Shaping a nanobody against a bacterial DUF6434 domain

The site on this bacterial DUF6434 domain-containing protein posed a problem of mixed chemistry. Its loops and helices placed acids and bases beside hydrophobic side chains and exposed backbone, so a binder had to cover nonpolar surface without stranding polar groups. None of these nanobodies was made or assayed; all structures and binding effects are predictions.

Target sequence: MDKFNWHSELLKGNTIITANYKNTQNVRRFFQSHFGTNFKMNREFMAWLKTNVGKTLGDAIREFENKK

Starting nanobody: EVQLVESGGGLVQPGGSLRLSCAASGRTSSSNTMGWYRQAPGKGRELVAGISGSGRYTGYADSVKGRFTISRDNAKNTLYLQMNSLRPEDTAVYYCAFRRYSFYGYSLSEKTYWGQGTLVTVSS

A model of the two together, with the target as the first chain:
């Protein structure tokens, strides 16, 4: 089974976080497109993605929209 | 709406295997993400595994990686969980989840549909 290419694949809200997840520029651009250009991938956000394999990028959006 | 019906749960000894099924019906699409969650008594519902709409990409919780396999048959609108090397700590009600994403204007909208659950008991 081919590994998901976190550097180049088109990312969507329903994209599954896979075991080979990497905090790439592709990922940062996806979240900036949703949260705005002032959004920054902080340590908490990046750690959540690495610890929630099997959830989606949409789950990450929901998790961090509820945090203030 | 989407309806989900889980089956295949039961009582099994440690080291045993079970295969869970989840039949999806209603307004479904092969592009929708699905997954298995579980809830042990007195605990919150936790992700077990997720699978992409095509079935090509998967992700597993660390506690089940290497023992459980998620798959789907889009022709039958059915999600599967093959559970091997079962342990007492796998005892839980297992829930199928179906995720619908909708875009209205500039907003991402997500809805999760749940089945009724199927009980898996792993005990000697």
């Amino acid at each position: 089974m081919d590994k998901f290419n976190w550097h180049s694949e088109l990312l969507k809200g329903n994209t599954i976080i896979t075991a080979n997840y990497k905090n790439t520029q592709n990922v940062r651009r996806f979240f900036q497109s949703h949260f705005g250009t002032n959004f920054k991938m902080n340590r908490e956000f990046m750690a959540w993605l690495k610890t929630n394999v099997g959830k989606t990028l949409g789950d990450a959006i929901r998790e961090f929209e509820n945090k203030k | 709406e989407v309806q989900l019906v889980e089956s295949g749960g039961g009582l099994v000894q440690p080291g045993g295997s079970l295969r869970l099924s989840c039949a999806a019906s209603g307004r479904t699409s092969s592009s929708n993400t699905m997954g298995w969650y579980r809830q042990a008594p007195g605990k919150g519902r936790e992700l077990v595994a997720g699978i992409s709409g095509s079935g090509r990409y998967t992700g597993y919780a660390d506690s089940v990686k290497g023992r459980f396999t998620i798959s789907r048959d889009n022709a039958k609108n059915t999600l599967y969980l093959q559970m091997n090397s079962l342990r007492p700590e796998d005892t839980a009600v297992y829930y199928c989840a179906f995720r619908r994403y909708s875009f209205y204007g500039y907003s991402l909208s997500e809805k999760t549909y749940w089945g009724q659950g199927t009980l898996v008991t792993v005990s000697s």

Residues are numbered sequentially along each chain, without an antibody numbering scheme. Substitutions were always in the nanobody and were made on the best design so far, the parent sequence.

The first design carried Y101->F in CDR3. The tyrosine had lain against target G13 and N14 and hydrogen-bonded to target T56. The modelled interface improved. F101 kept the G13 and N14 contacts and also packed against target T56 and G58, while binder E110 no longer sat near the like charge of target D59. Close nonpolar packing apparently suited this spot better than a hydroxyl, and the substitution was kept.

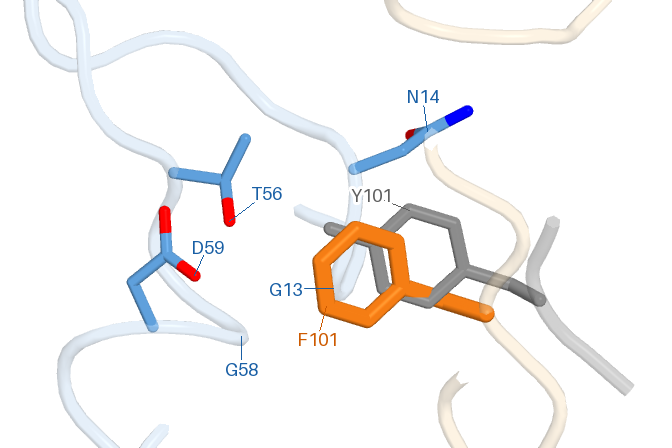
Y101->F near target G13, N14, T56, G58 and D59, with the old side chain gray, the new one orange and target residues blue. Only one of the repeated predictions is pictured each time, with dashes for its possible hydrogen bonds; the text counts only contacts that most of the models share.

S52->I and R56->D were combined in CDR2, where S52 had grazed target I16 and R56 had rested on target D2. Predicted binding was far weaker, and no reliable pose emerged. An aspartate facing D2 could have been repelled, although the bulkier isoleucine may also have contributed.

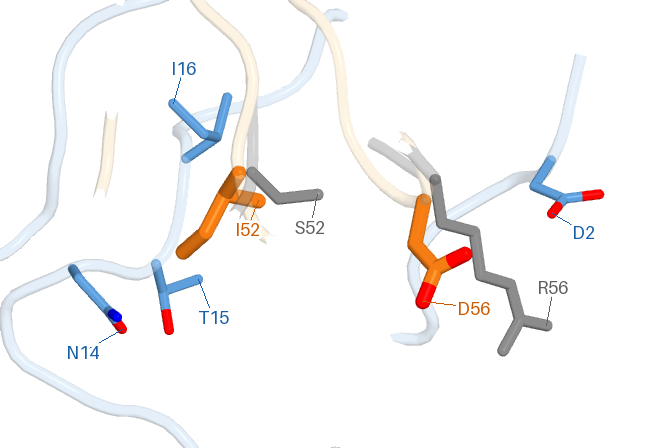
S52->I and R56->D laid onto the earlier pose, near target D2, N14 and I16.

The next design paired Y57->L in CDR2 with L108->S in CDR3. Y57 had contacted target D2 and F4, and L108 target G58 and I61. The modelled interface deteriorated sharply, leaving the binder's placement uncertain. Shrinking both side chains probably cost packing at two separate patches.

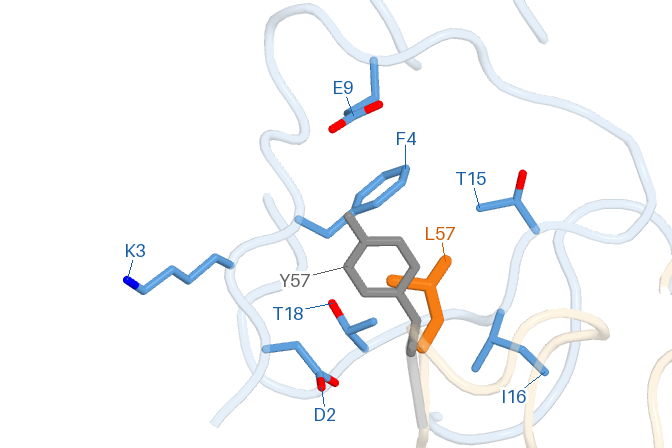
Y57->L near target D2, F4, E9 and I16.

I51->V trimmed a CDR2 residue at the fringe of target I16, while F103->Y altered a CDR3 ring lying against target H34. Predicted binding was essentially unchanged. V51 still brushed I16, and Y103 hydrogen-bonded to the target G13 backbone, but binder T33 traded its bond to the target N14 backbone for packing. These exchanges may have cancelled, and the parent sequence stayed.

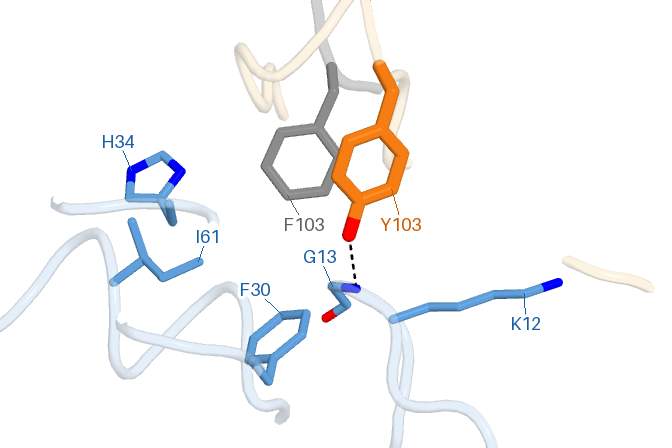
F103->Y near target G13, F30 and H34.

I51->L, again at the edge of target I16, was tried with F101->L, which replaced the ring covering target G13, N14, T56 and G58. This design was predicted to bind much more weakly and had no dependable pose. Leucine may have covered that patch poorly without a flat ring, but the change at 51 could also have been responsible.

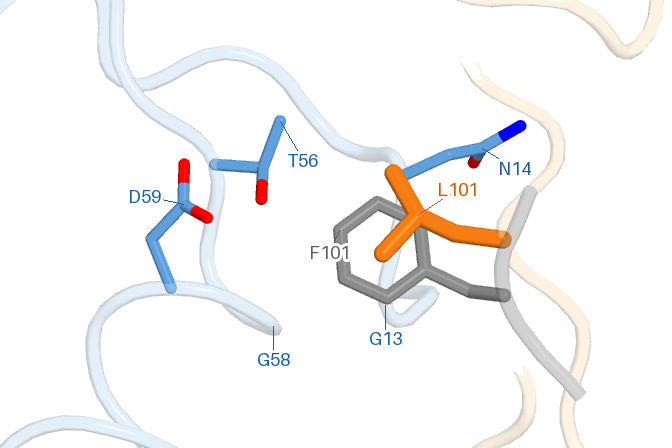
F101->L near target G13, N14, T56 and G58.

Y57->I came with R99->Y in CDR3. Y57 had lain against target D2 and F4; R99 had formed a salt bridge with target D59, close to the like charge of target R62. A large deterioration of the modelled interface followed, with no trustworthy pose. Any relief from R62 was presumably outweighed by losing the salt bridge, the ring at 57, or both.

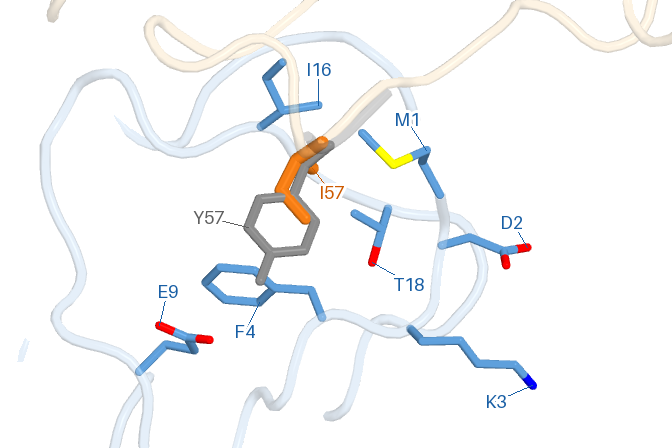
Y57->I near target D2, F4, E9 and I16.

Two CDR3 substitutions, F103->D and S107->I, replaced the ring on target H34 and a serine with no stable target contact. The design was predicted to bind more tightly. D103 hydrogen-bonded to the target G13 backbone, and I107 made no lasting contact. Y103 had reached the same backbone without a net gain, so that bond alone did not explain the result. Both substitutions entered the parent sequence.

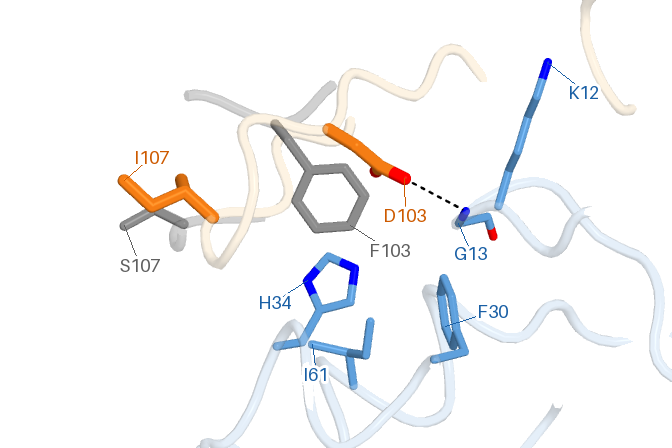
F103->D and S107->I, with target K12, G13, F30, H34 and I61.

In CDR2, G50->D was combined with Y57->I. The glycine had lightly touched target I16 and G54, and the tyrosine had packed against target D2 and F4. The modelled interface deteriorated severely, and the pose could not be assigned with confidence. Besides the missing ring, a carboxylate may have been hard to accommodate where there had been no side chain.

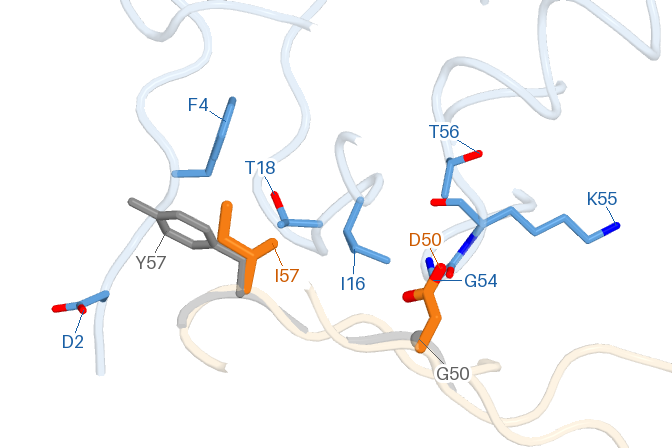
Y57->I and G50->D laid onto the earlier pose, near target D2, F4, I16 and G54.

T33->P in CDR1 accompanied Y104->D in CDR3. T33 had hydrogen-bonded to the target N14 backbone and contacted target I16, whereas Y104 had no consistent partner. Here the modelled interface improved. P33 packed against N14, D104 stayed free of steady contacts, and binder D103 now packed against and hydrogen-bonded to target H34. Proline may have stiffened CDR1, or D104 may have shifted CDR3; their effects were not separated. Both were carried forward.

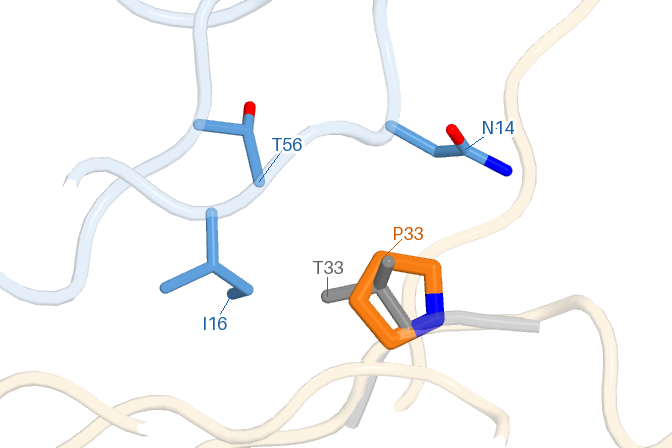
T33->P near target N14, I16 and T56.

R99->N and D103->E altered the salt bridge to target D59 and the residue bonded to target H34. Weaker binding was predicted. N99 only skimmed target T56 and D59, and E103 found no stable partner. Binder F101 lost target T56 and G58, although binder P33 picked up T56. Charge at 99 and side-chain length at 103 may each have mattered.

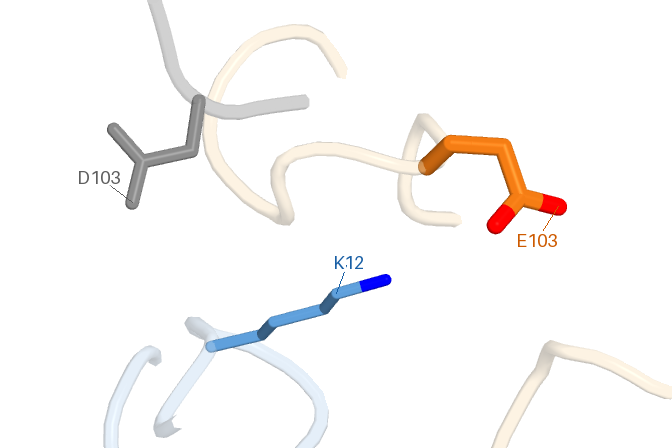
D103->E near target K12, with the old binder laid onto the new pose.

Another design introduced S31->E in CDR1, where the backbone bonded to target N14, and T58->D in CDR2, on the margin of target I16 and T18. The modelled interface held about level. E31 retained the bond, as expected for a backbone interaction. D58 remained peripheral, also brushing target I17, and binder R56 lost its packing on target D2. Neither substitution was retained.

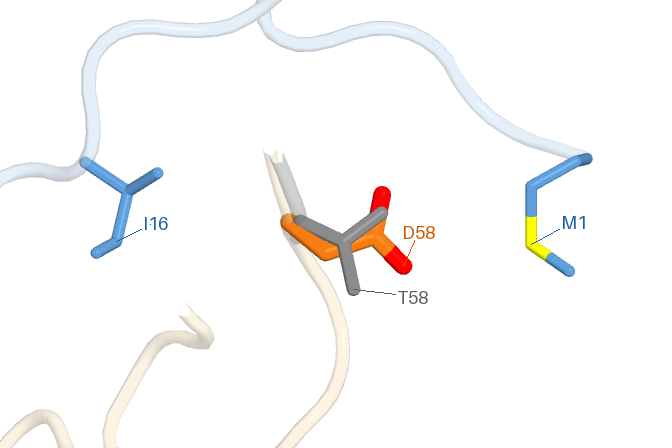
T58->D near target M1 and I16.

R56->S and L108->T replaced the arginine salt-bridged to target D2 and the leucine against target G58 and I61. This pair was predicted to bind more weakly. Neither new residue held a steady contact; binder F101 also lost target G58, and binder D103 lost target H34. The shorter side chains probably could not reach their partners, loosening neighbouring contacts too.

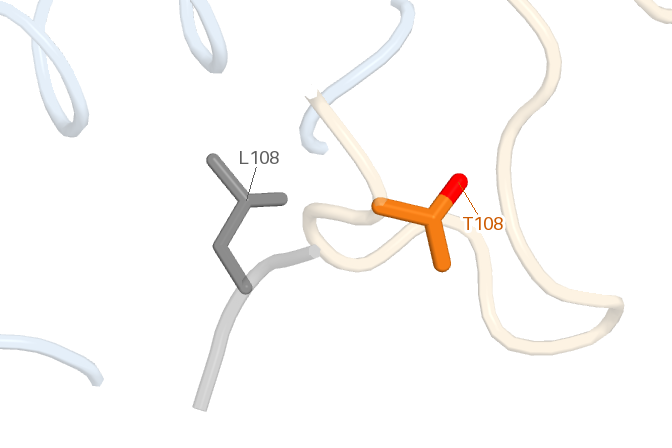
L108->T, with the old binder laid onto the new pose and no target residue close enough to draw.

I51->L was next joined by E110->Y in CDR3; the old residues had made only glancing contact with target I16 and R62, respectively. Predicted binding fell steeply. L51 remained marginal, yet Y110 packed against target G58, D59 and R62 and hydrogen-bonded to the latter two, and binder P33 reached target I16. Meanwhile, binder R56 and F101 lost packing on target D2 and G58, and binder D103 lost its bond to target H34. The tyrosine may have displaced better contacts, though L51 could also have been at fault.

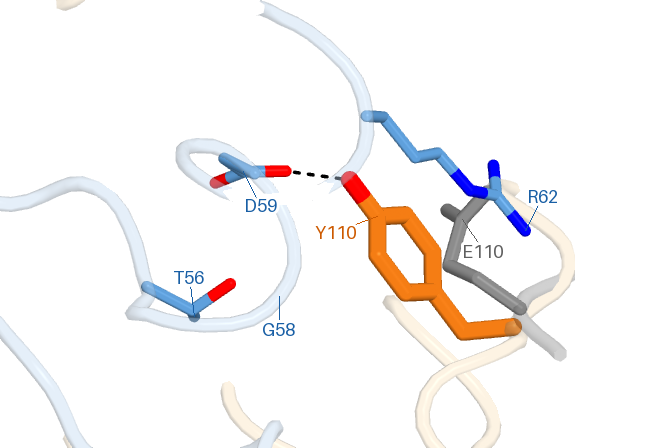
E110->Y near target T56, G58, D59 and R62.

Y57->Q was made alone, replacing the ring against target F4. The design was predicted to bind far more weakly. Q57 still packed against F4 and added target T18, while binder P33 gained target T56 and binder D103 lost packing on target H34. Touching F4 was evidently insufficient: a flexible amide probably could not match the stacking surface of an aromatic ring.

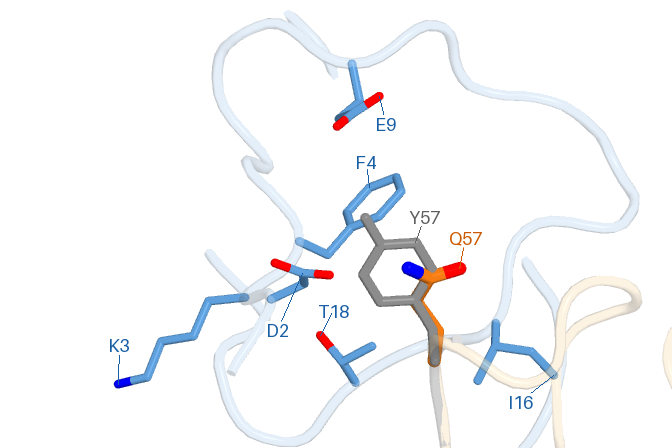
Y57->Q near target D2, F4, E9 and T18.

I51->E and Y57->R placed charges at the positions skirting target I16 and resting on target F4. The modelled interface deteriorated greatly, and no convincing pose was found. Losing the ring might have sufficed, but position 51 usually faces a nanobody's core, where glutamate could also disturb the fold.

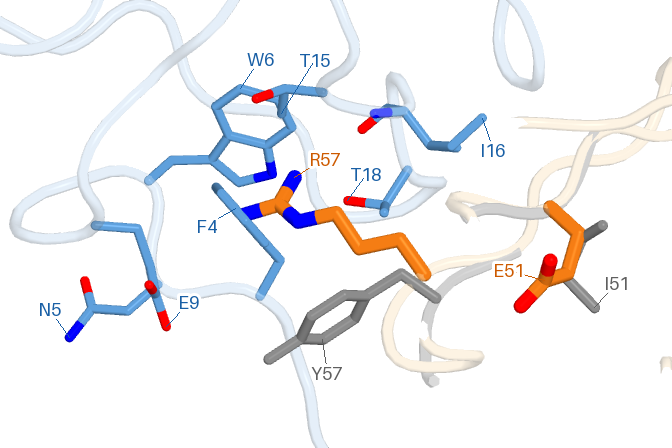
Y57->R and I51->E laid onto the earlier pose, near target F4, E9 and I16.

R56->F and D103->Q changed the partners of target D2 and H34. The prediction was for weaker binding. F56 merely grazed D2, Q103 had no persistent contact, and binder F101 lost target G58, while binder P33 gained target T56. Phenylalanine could not form the salt bridge, and glutamine, like glutamate, may have been too long to settle against H34.

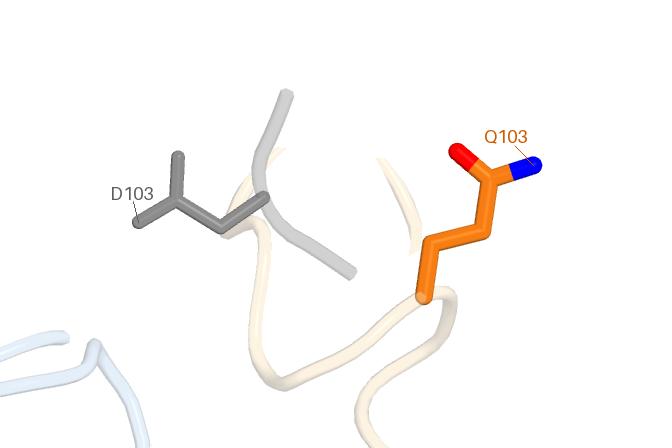
D103->Q, with the old binder laid onto the new pose and no target residue close enough to draw.

The best design overall carried T33->P, Y101->F, F103->D, Y104->D and S107->I. It was predicted to bind far more tightly than the starting nanobody, with a confidently modelled interface.

Final nanobody: EVQLVESGGGLVQPGGSLRLSCAASGRTSSSNPMGWYRQAPGKGRELVAGISGSGRYTGYADSVKGRFTISRDNAKNTLYLQMNSLRPEDTAVYYCAFRRFSDDGYILSEKTYWGQGTLVTVSS

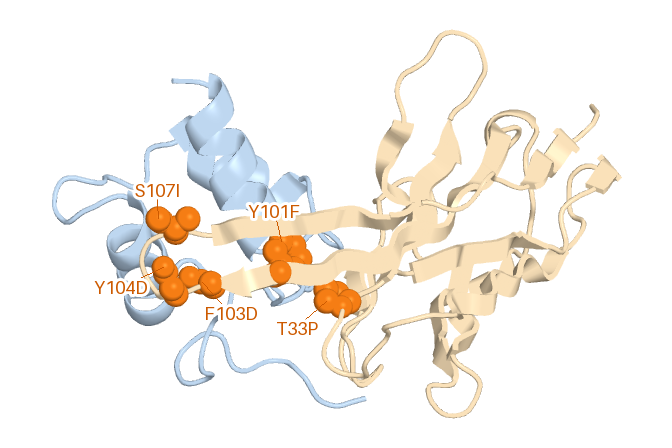
The whole final complex, with the target pale blue, the binder pale orange and side chains that differ from the start shown as orange spheres.

The predictions favored an aromatic residue at binder 57 against target F4 and phenylalanine at binder 101 across target G13, N14, T56 and G58, the two positions tested singly. Paired substitutions suggested keeping arginines at binder 56 and 99 for target D2 and D59, a short acid at 103 for target H34, and leucine at 108 for target G58 and I61. Binder P33 and the S31 backbone met target N14, and framework L47 packed against target G54 and K55, although it was never varied. The predictions argued against removing the ring at 57 and, less directly, against giving up the salt bridges, placing leucine or a charge at 51, or adding contacts at the expense of established ones.